Interviewer: A methionine ringed by the binder's hydrophobic side chains marks the site on our target, a predicted GNAT-family N-acyltransferase from Betaproteobacteria.

The target is: MSTTLTVGPWSALGSAASQVRNAVFVQEQGIPAEMEWDVADQDAVHAVVYDAQGAPVATGRLLPQSPGVARIGRMAVLKTLRGSHLGQRVLEALVQAARERGDVEVCLHAQTSAQGFYERLGFTPRGAVYAEVGIPHIQMFLNIG

The starting 71-residue minibinder is: SNKLKKKVQRMLNFLIKMADKAGNKELKKVLEEIKDIVDNVPLTDKELEIIKFMLIAIFRKYFPELFNRQQ

Predicted starting complex, target first:
Amino acid sequence: MSTTLTVGPWSALGSAASQVRNAVFVQEQGIPAEMEWDVADQDAVHAVVYDAQGAPVATGRLLPQSPGVARIGRMAVLKTLRGSHLGQRVLEALVQAARERGDVEVCLHAQTSAQGFYERLGFTPRGAVYAEVGIPHIQMFLNIG
Amino acid sequence: SNKLKKKVQRMLNFLIKMADKAGNKELKKVLEEIKDIVDNVPLTDKELEIIKFMLIAIFRKYFPELFNRQQ
């Protein structure tokens, strides 16, 4: 199935990213829309995957964390398209954007159930496992410098 | 306004559910007390806006990683 991936700022991709994030975080997960909104989007690099009809179907963002360090978050793939490698494509595009701007590290917070996925893509766990709402998480990082 | 009150109520219900799942009984109790006020006291829009921003701050402090959903 033909898809297109675009990387860019919130001003260009915010409408598309918001559609995917609303579908996943607000509609599916029940997070109130007022809490999904985040002013940090203005400072992030975004990636959006579009299907063959031009509809946005997957997204993620790359935030500055500290000098030379970026954090990936807000990764979302429409429910019916999970397991089709769209999340991997988004992740790889954001890592590449970090490389191109000269970052030396990319980090993220992962549910431990997804730890193997990130390890296969070169990420390493860092720190202790933690659980905020009973779902265990761990920080993961990738050296890219 | 009634729209703003409903937004604040949705936020409270969500945060109470998350505090319960996290086992944070003290936060859950505080949120339930705020909910009782919002449900039963005729608050102005200014008061409701203050509560809304307080709830956003609570969310960011206690549950920042709820957006860690993976493919």
């Amino acid at each position: 199935m033909s898809t297109t991936l675009t990387v860019g700022p919130w001003s260009a991709l915010g409408s598309a990213a918001s559609q995917v994030r609303n579908a996943v975080f607000v509609q599916e997960q029940g997070i109130p829309a007022e809490m999904e909104w985040d002013v940090a989007d203005q400072d992030a690099v975004h990636a959006v995957v579009y299907d063959a009809q031009g509809a946005p179907v997957a997204t993620g963002r790359l935030l500055p964390q500290s000098p030379g360090v970026a954090r990936i978050g807000r990764m979302a793939v429409l429910k019916t398209l999970r397991g089709s490698h769209l999340g991997q494509r988004v992740l790889e595009a954001l890592v590449q954007a970090a490389r191109e701007r000269g970052d030396v590290e990319v980090c993220l917070h992962a549910q431990t159930s997804a730890q193997g996925f990130y390890e296969r893509l070169g990420f390493t766990p860092r720190g202790a496992v933690y659980a905020e709402v009973g779902i265990p998480h761990i920080q993961m990082f990738l050296n890219i410098g | 306004s009634n729209k703003l009150k409903k937004k604040v109520q949705r936020m409270l219900n969500f945060l109470i559910k998350m505090a319960d799942k996290a086992g944070n009984k003290e936060l859950k109790k505080v949120l339930e007390e705020i909910k009782d006020i919002v449900d039963n006291v005729p608050l102005t829009d200014k008061e409701l806006e203050i509560i809304k921003f307080m709830l956003i701050a609570i969310f960011r402090k206690y549950f920042p990683e709820l957006f860690n959903r993976q493919q």

Designer: However believable, the structures and binding effects here are all computed, not measured.

Interviewer: The first step is Phe14Met with Glu65Ser. Binder Phe14, in helix 1, covers target Gly30, Ile31, Pro32 and Met35; Glu65, in helix 3, meets target His109, Tyr130 and Glu132. Tighter, looser or the same?

Designer: Far looser, by prediction, so the starting design remains the parent, the one we build on. No reliable pose emerges, and either mutation could be responsible.

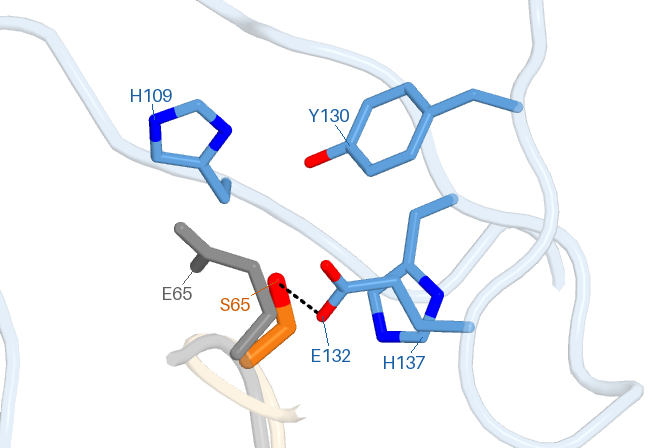
Glu65Ser, old side chain gray and new orange, with target His109, Tyr130 and Glu132 in blue. These views use one predicted model apiece and draw its polar contacts as dashes; only those that persist from model to model count as bonds in the text.

Interviewer: In helix 3, Leu55 grazes target Met35. In the binder's tail, Arg69 forms a salt bridge with target Glu28. Should Leu55Arg with Arg69Tyr enhance or reduce affinity?

Designer: It is expected to reduce it greatly. Losing the salt bridge may matter, but the pose is too uncertain to tell.

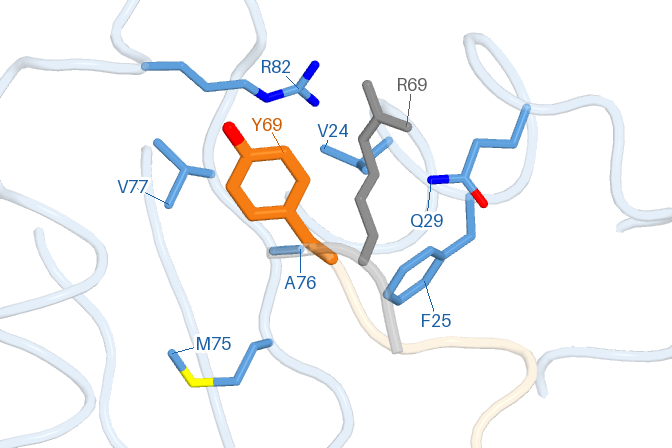
Arg69Tyr with target Val24, Gln29 and Arg82.

Interviewer: Glu65 lies near the like-charged target Glu132, and tail residue Asn68 touches target His109. Does Glu65Thr with Asn68Thr hold the target more firmly?

Designer: No, about as firmly in the model, so the parent stays. Thr65 adds a hydrogen bond to target Glu132, and Thr68 one to target His137. Such bonds may only repay the cost of displacing water.

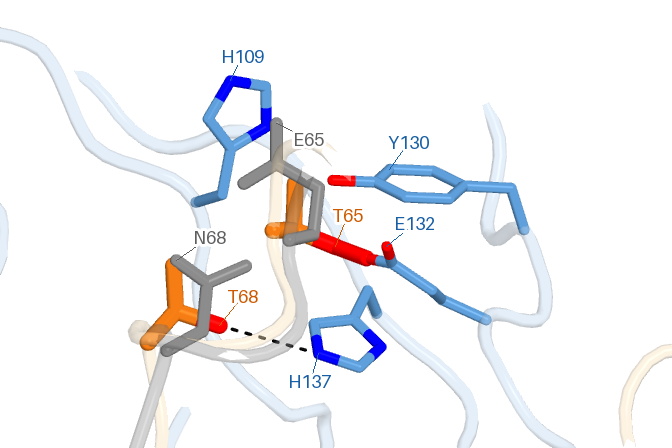
Glu65Thr and Asn68Thr with target His109, Glu132 and His137.

Interviewer: In helix 3, Phe59 rests on target Met35, and Phe67 on target Phe25, Ile31, Glu36 and Arg74. Your call on Phe59Ala with Phe67Tyr: keep, cut or indifferent?

Designer: Cut; predicted binding worsens. Without a trustworthy pose, I can only suspect lost packing at 59 or an awkwardly buried hydroxyl at 67.

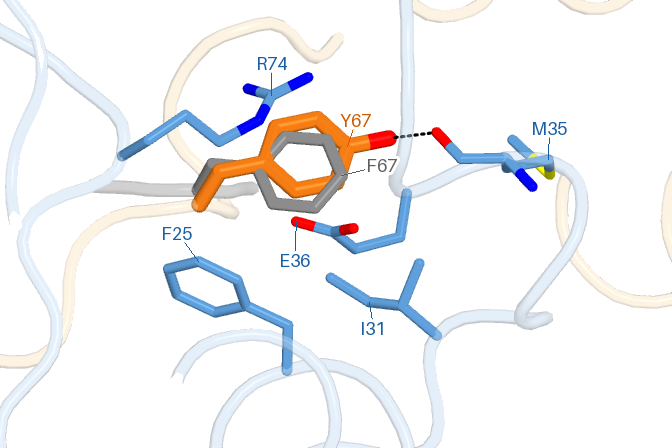
Phe67Tyr with target Phe25, Ile31 and Arg74.

Interviewer: Glu65His with Phe67Leu replaces the acid beside target Glu132 and the ring against target Phe25. Is the effect on affinity positive, negative or null?

Designer: Positive, as computed, and this becomes the parent. His65 hydrogen-bonds to target Tyr130 and Glu132. Leu67 keeps the ring's partners and pairs backbone to backbone with target Arg74, while binder Asn68 bonds to the backbone of target Arg74 and Met75. Leucine may let the tail settle closer, though the mutations aren't separated.

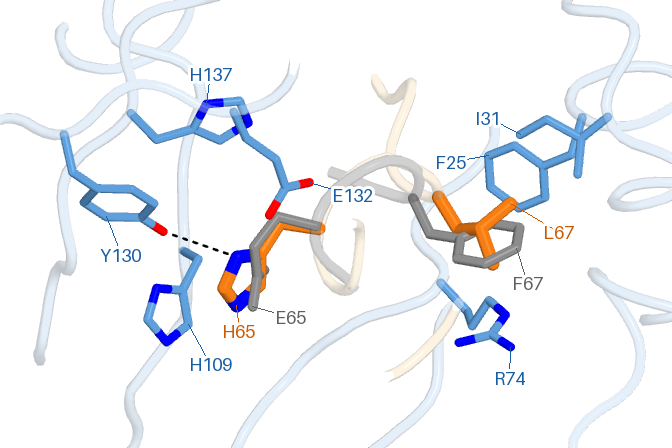
Phe67Leu and Glu65His with target Phe25, Arg74, Tyr130 and Glu132.

Interviewer: Met18, in helix 1, now brushes target Val133. Tail residue Gln70 touches target Met75 and hydrogen-bonds to Tyr118. Your verdict on Met18Gln with Gln70Asn?

Designer: Tighter in the prediction, so both carry forward. Gln18 has no lasting contact, while Asn70 keeps those partners and adds target Phe117. The shorter amide may fit better, and a polar residue may suit position 18.

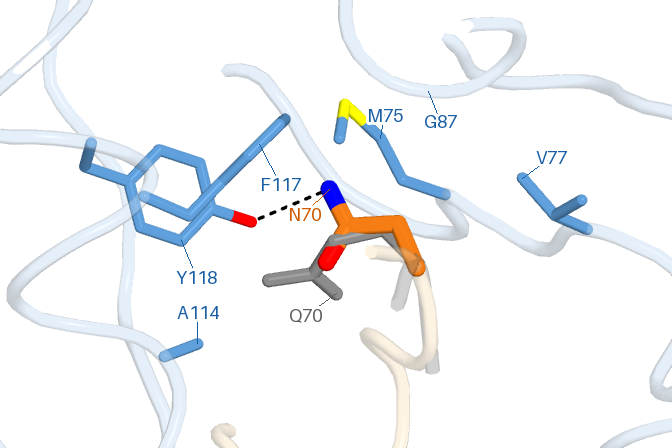
Gln70Asn with target Met75, Phe117 and Tyr118.

Interviewer: Phe59 now lies against target Ile31 and Met35, and Arg69 pairs its backbone with target Met75 and Val77. Is Phe59Arg with Arg69Leu expected to be enhancing or reducing?

Designer: Strongly reducing, with no dependable pose predicted. A charge on that hydrophobic patch is plausibly costly, as is losing arginine at 69.

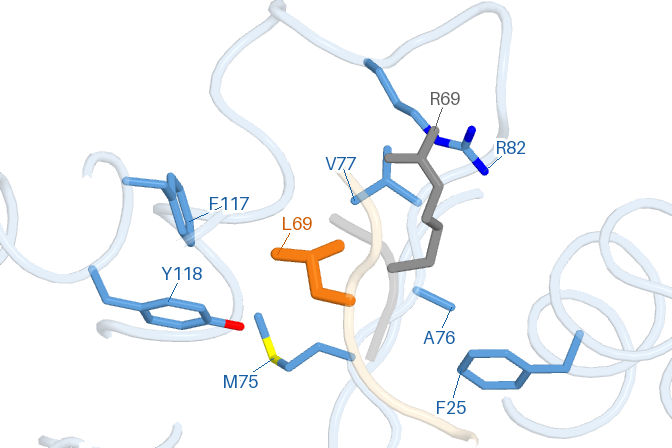
Arg69Leu with target Met75, Val77 and Arg82.

Interviewer: Lys7, in helix 1, makes a salt bridge with target Glu34, and Leu55 skims target Met35. Does Lys7His with Leu55Phe bind more firmly than the parent?

Designer: No, less firmly, as modelled. His7 hardly reaches Glu34, and Phe55 gains no packing. The likely cost is the salt bridge, since histidine is shorter and mostly neutral.

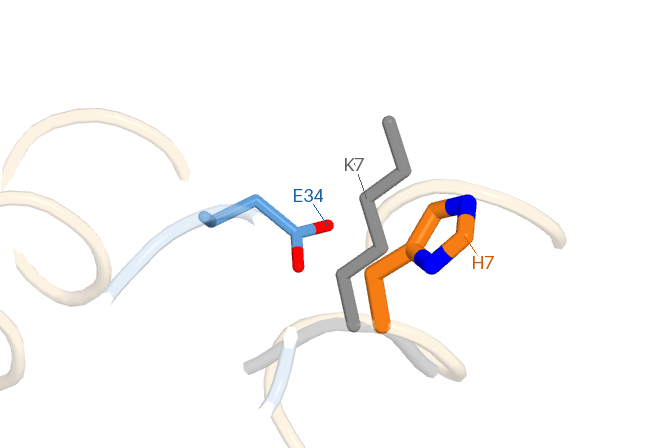
Lys7His with target Glu34.

Interviewer: Tyr62, in helix 3, touches target Val133 and Ile135; Asn70 meets target Met75, Phe117 and Tyr118. Keep or cut Tyr62Phe with Asn70Thr?

Designer: Keep; predicted binding improves, giving a new parent. Phe62 lies against target Glu132 and Ile135. Thr70 gives up the Tyr118 hydrogen bond and nestles among target Met75, Val77 and Gly87. Compact packing may outweigh that bond, but either mutation could supply the gain.

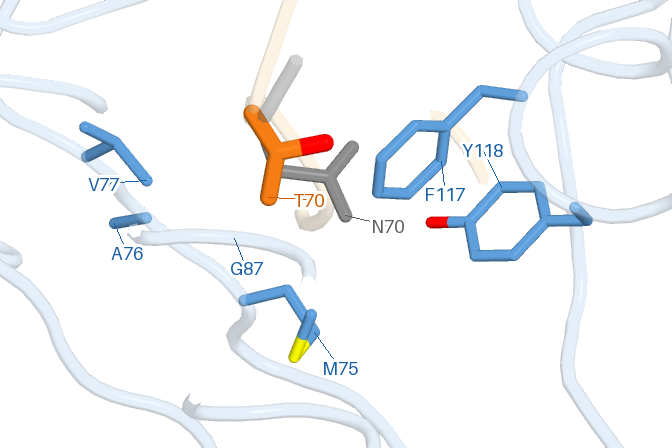
Asn70Thr with target Met75, Val77 and Gly87.

Interviewer: Ala22, in helix 1, touches target Ile135, and Leu55 still skims target Met35. Is Ala22Val with Leu55His positive, negative or null?

Designer: Strongly negative in the model. Val22 meets target Pro136 instead, His55 stays marginal, and binder Met11 loses target Pro32. Extra bulk may nudge helix 1, or histidine may disturb the binder's own packing.

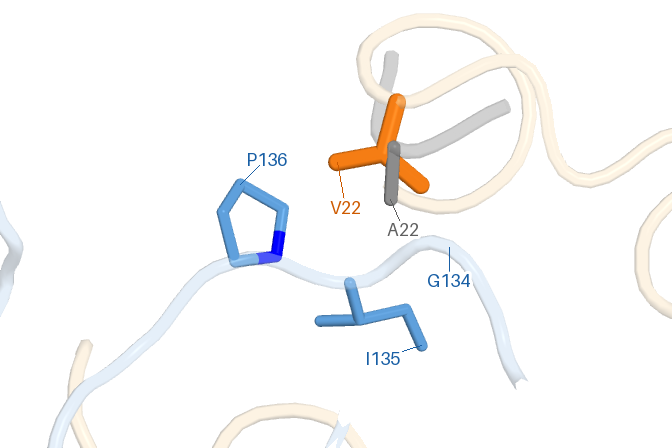
Ala22Val with target Ile135 and Pro136.

Interviewer: Leu67 fits against target Phe25, Ile31 and Arg74; Asn68 bonds to the target backbone at Arg74, Met75 and His109. Tighter or looser with Leu67Phe and Asn68Asp?

Designer: Far looser, by prediction. The pose shifts, and Asp68 trades those bonds for a salt bridge with target Arg71. Aspartate lacks asparagine's hydrogen-bond donor, and the larger ring may also displace the tail.

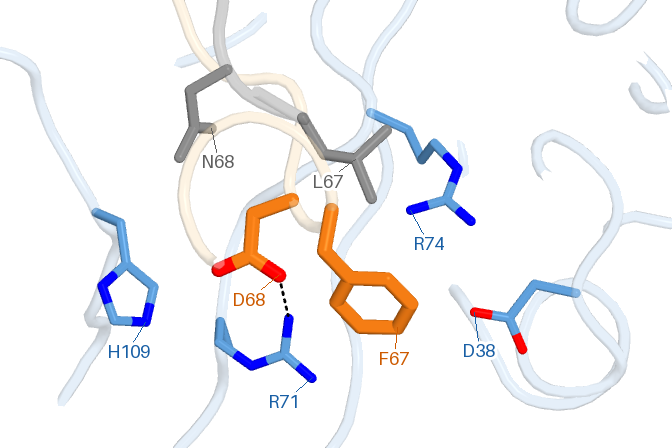
Asn68Asp and Leu67Phe with target Arg71, Arg74 and His109, the old binder laid onto the new pose.

Interviewer: Phe14 spans target Gly30 to Pro32 plus Met35; Arg60, in helix 3, pairs with target Asp38. Should Phe14Val with Arg60Ile enhance or reduce affinity?

Designer: A large reduction is expected. Val14 reaches only Pro32, Ile60 loses the salt bridge, and binder Asn68 loses its bonds to target Arg74 and Met75. Both replacements probably lack the reach.

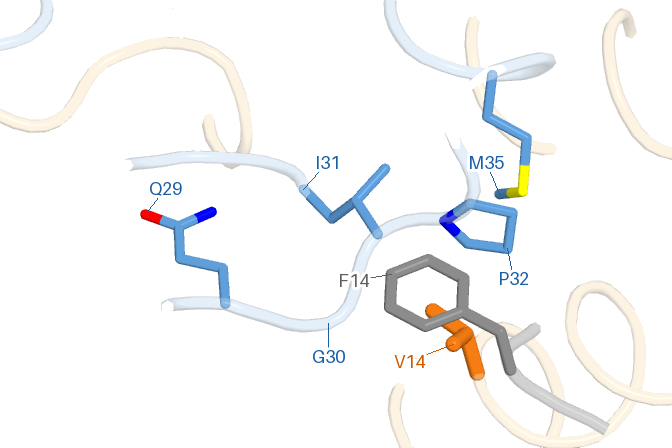
Phe14Val with target Gly30, Ile31, Pro32 and Met35.

Interviewer: Asn68 holds the target backbone, and Thr70 sits among target Met75, Val77 and Gly87. Does Asn68Asp with Thr70Asn bind more firmly?

Designer: No, much less firmly, as computed. Asp68 keeps only the bond to target Arg74, and Asn70 makes glancing contacts. Asparagine served at 70 earlier, so I suspect the aspartate more, as its charge would repel backbone carbonyls.

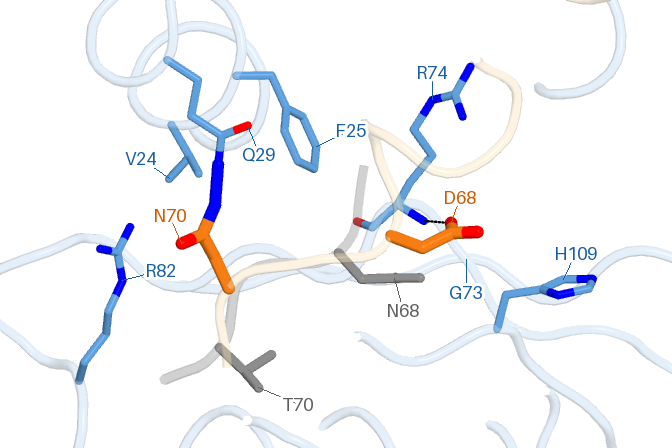
Asn68Asp and Thr70Asn with target Arg74, Arg82 and His109.

Interviewer: Loop residue Asn24 touches target Val133, and Phe59 covers target Ile31 and Met35. Your call on Asn24Trp with Phe59Trp?

Designer: Cut; modelled binding worsens sharply. Trp24 finds no stable partner. Trp59 keeps its packing and bonds to the Met35 backbone, but binder Phe62, Pro64 and His65 lose contacts. Added bulk may unseat that stretch of helix 3.

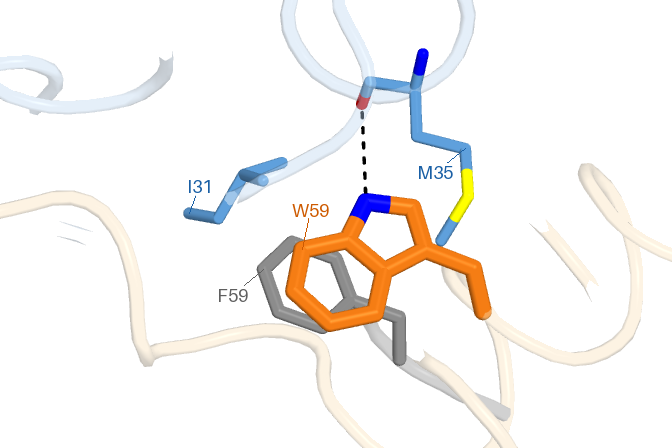
Phe59Trp with target Ile31 and Met35.

Interviewer: Leu66, in helix 3, has a backbone hydrogen bond to target Gln29; Asn68 bonds to target Arg74, Met75 and His109. Is Leu66Gln with Asn68Tyr positive, negative or null?

Designer: Very negative, by prediction. Gln66 keeps its bond, whereas Tyr68 bonds to the backbone of target Ile72 instead. Tyrosine seems too long to reproduce asparagine's network.

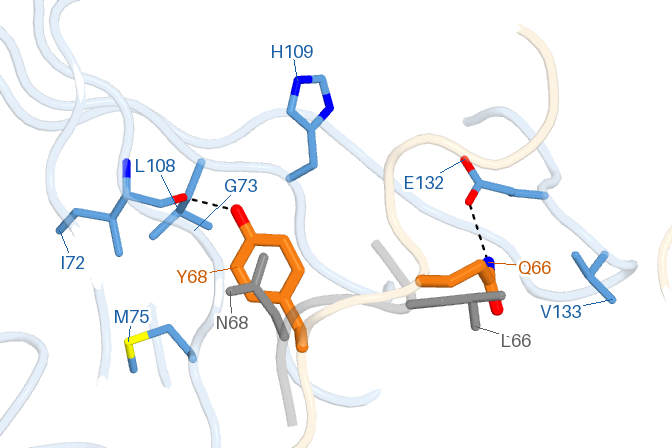
Asn68Tyr and Leu66Gln with target Ile72, Gly73 and Met75.

Interviewer: Leu67 pairs its backbone with target Arg74, and Thr70 tucks against target Met75, Val77 and Gly87. Your verdict on Leu67Ile with Thr70Gln?

Designer: Much looser in the model. The binder shifts, Ile67 keeps its packing but loses the backbone pairing, and Gln70 barely engages. Isoleucine branches next to the backbone, which may hinder that pairing.

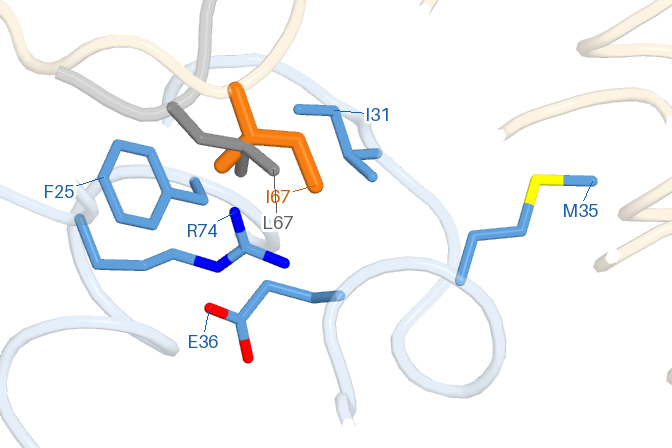
Leu67Ile with target Phe25, Ile31 and Arg74.

Interviewer: In helix 1, Met11 and Phe14 both press on target Pro32 and Met35. Is Met11Ala with Phe14Leu enhancing or reducing?

Designer: It is expected to be heavily reducing. Ala11 retains only target Met35, and Leu14 only target Ile31. The smaller side chains probably leave this hydrophobic patch partly uncovered.

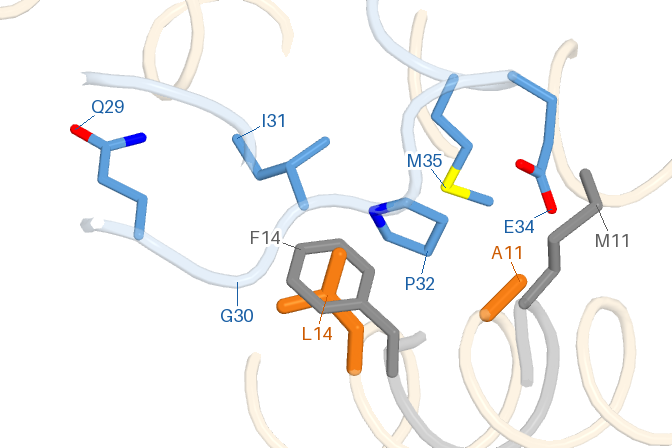
Phe14Leu and Met11Ala with target Ile31, Pro32 and Met35.

Interviewer: Glu26, in helix 2, has no regular target contact, while Leu67 meets target Phe25, Ile31 and Arg74. Does Glu26Ser with Leu67Ile hold more firmly?

Designer: No, far less firmly, as predicted. Ser26 stays off the interface, and Ile67 loses Ile31 and, again, the Arg74 backbone pairing. That repetition points to isoleucine, though serine could also weaken helix 2.

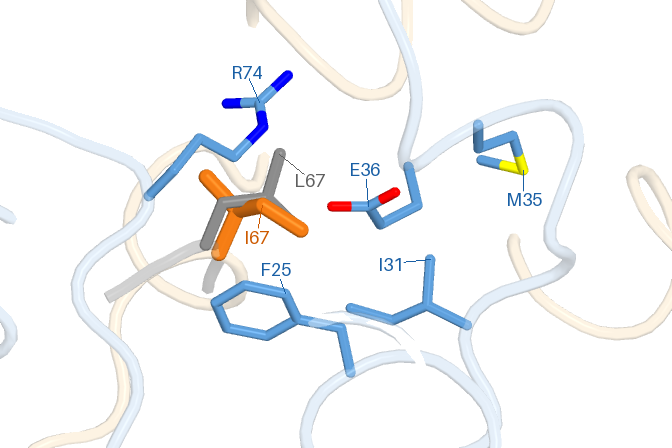
Leu67Ile with target Phe25, Ile31, Glu36 and Arg74.

Interviewer: Phe14 covers the target loop around Pro32, and Leu55 grazes target Met35. Keep or cut Phe14Ile with Leu55Val?

Designer: Cut; computed binding is far worse. Ile14 touches only Pro32, and Val55 loses its faint contact. Apparently a branched side chain cannot match the flat ring's coverage.

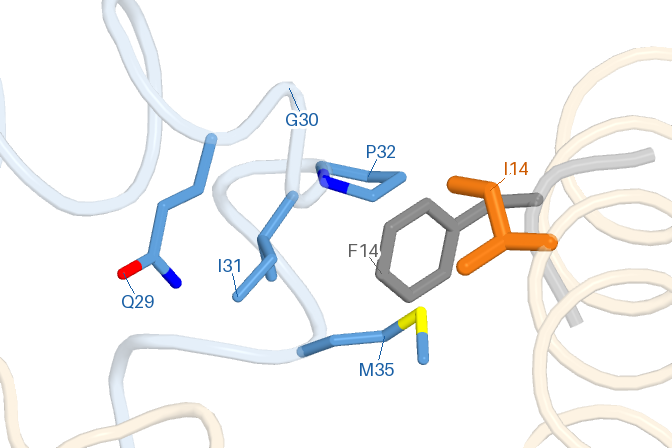
Phe14Ile with target Gly30, Ile31, Pro32 and Met35.

Interviewer: Which design comes out best?

Designer: The one carrying Met18Gln, Tyr62Phe, Glu65His, Phe67Leu and Gln70Thr. It is predicted to bind far better than the start, with a confidently modelled interface.

Its sequence is: SNKLKKKVQRMLNFLIKQADKAGNKELKKVLEEIKDIVDNVPLTDKELEIIKFMLIAIFRKFFPHLLNRTQ

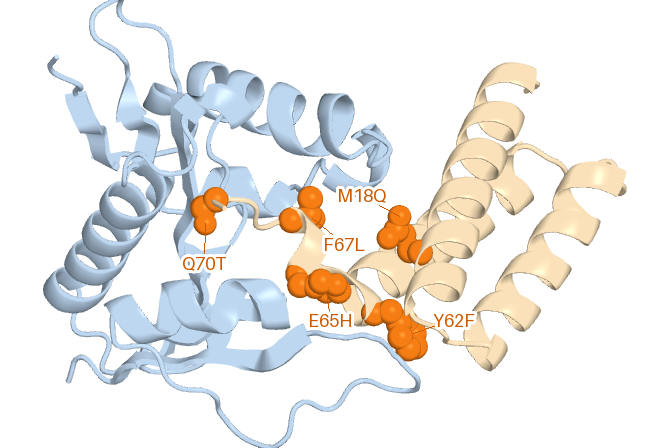
The final complex, target pale blue and binder pale orange, with side chains that differ from the start as orange spheres.

Interviewer: What does this target want from a binder?

Designer: Mutations come in pairs here, so single-position preferences are inferences. The predictions favor broad hydrophobic cover of target Ile31, Pro32 and Met35 by binder Met11, Phe14 and Phe59, flanked by positive Lys7 and Arg60 facing target Glu34 and Asp38.

They also favor a chain that hydrogen-bonds along the target backbone at Arg74, Met75 and Val77, with leucine at binder position 67, asparagine's amide at 68, arginine at 69 and compact threonine at 70. Nearby, binder Phe62 suits target Ile135, and binder His65 suits target His109 and His137.

They argue against smaller side chains at 14, isoleucine or rings at 67, aspartate or tyrosine at 68, and charge or a change of size at 59.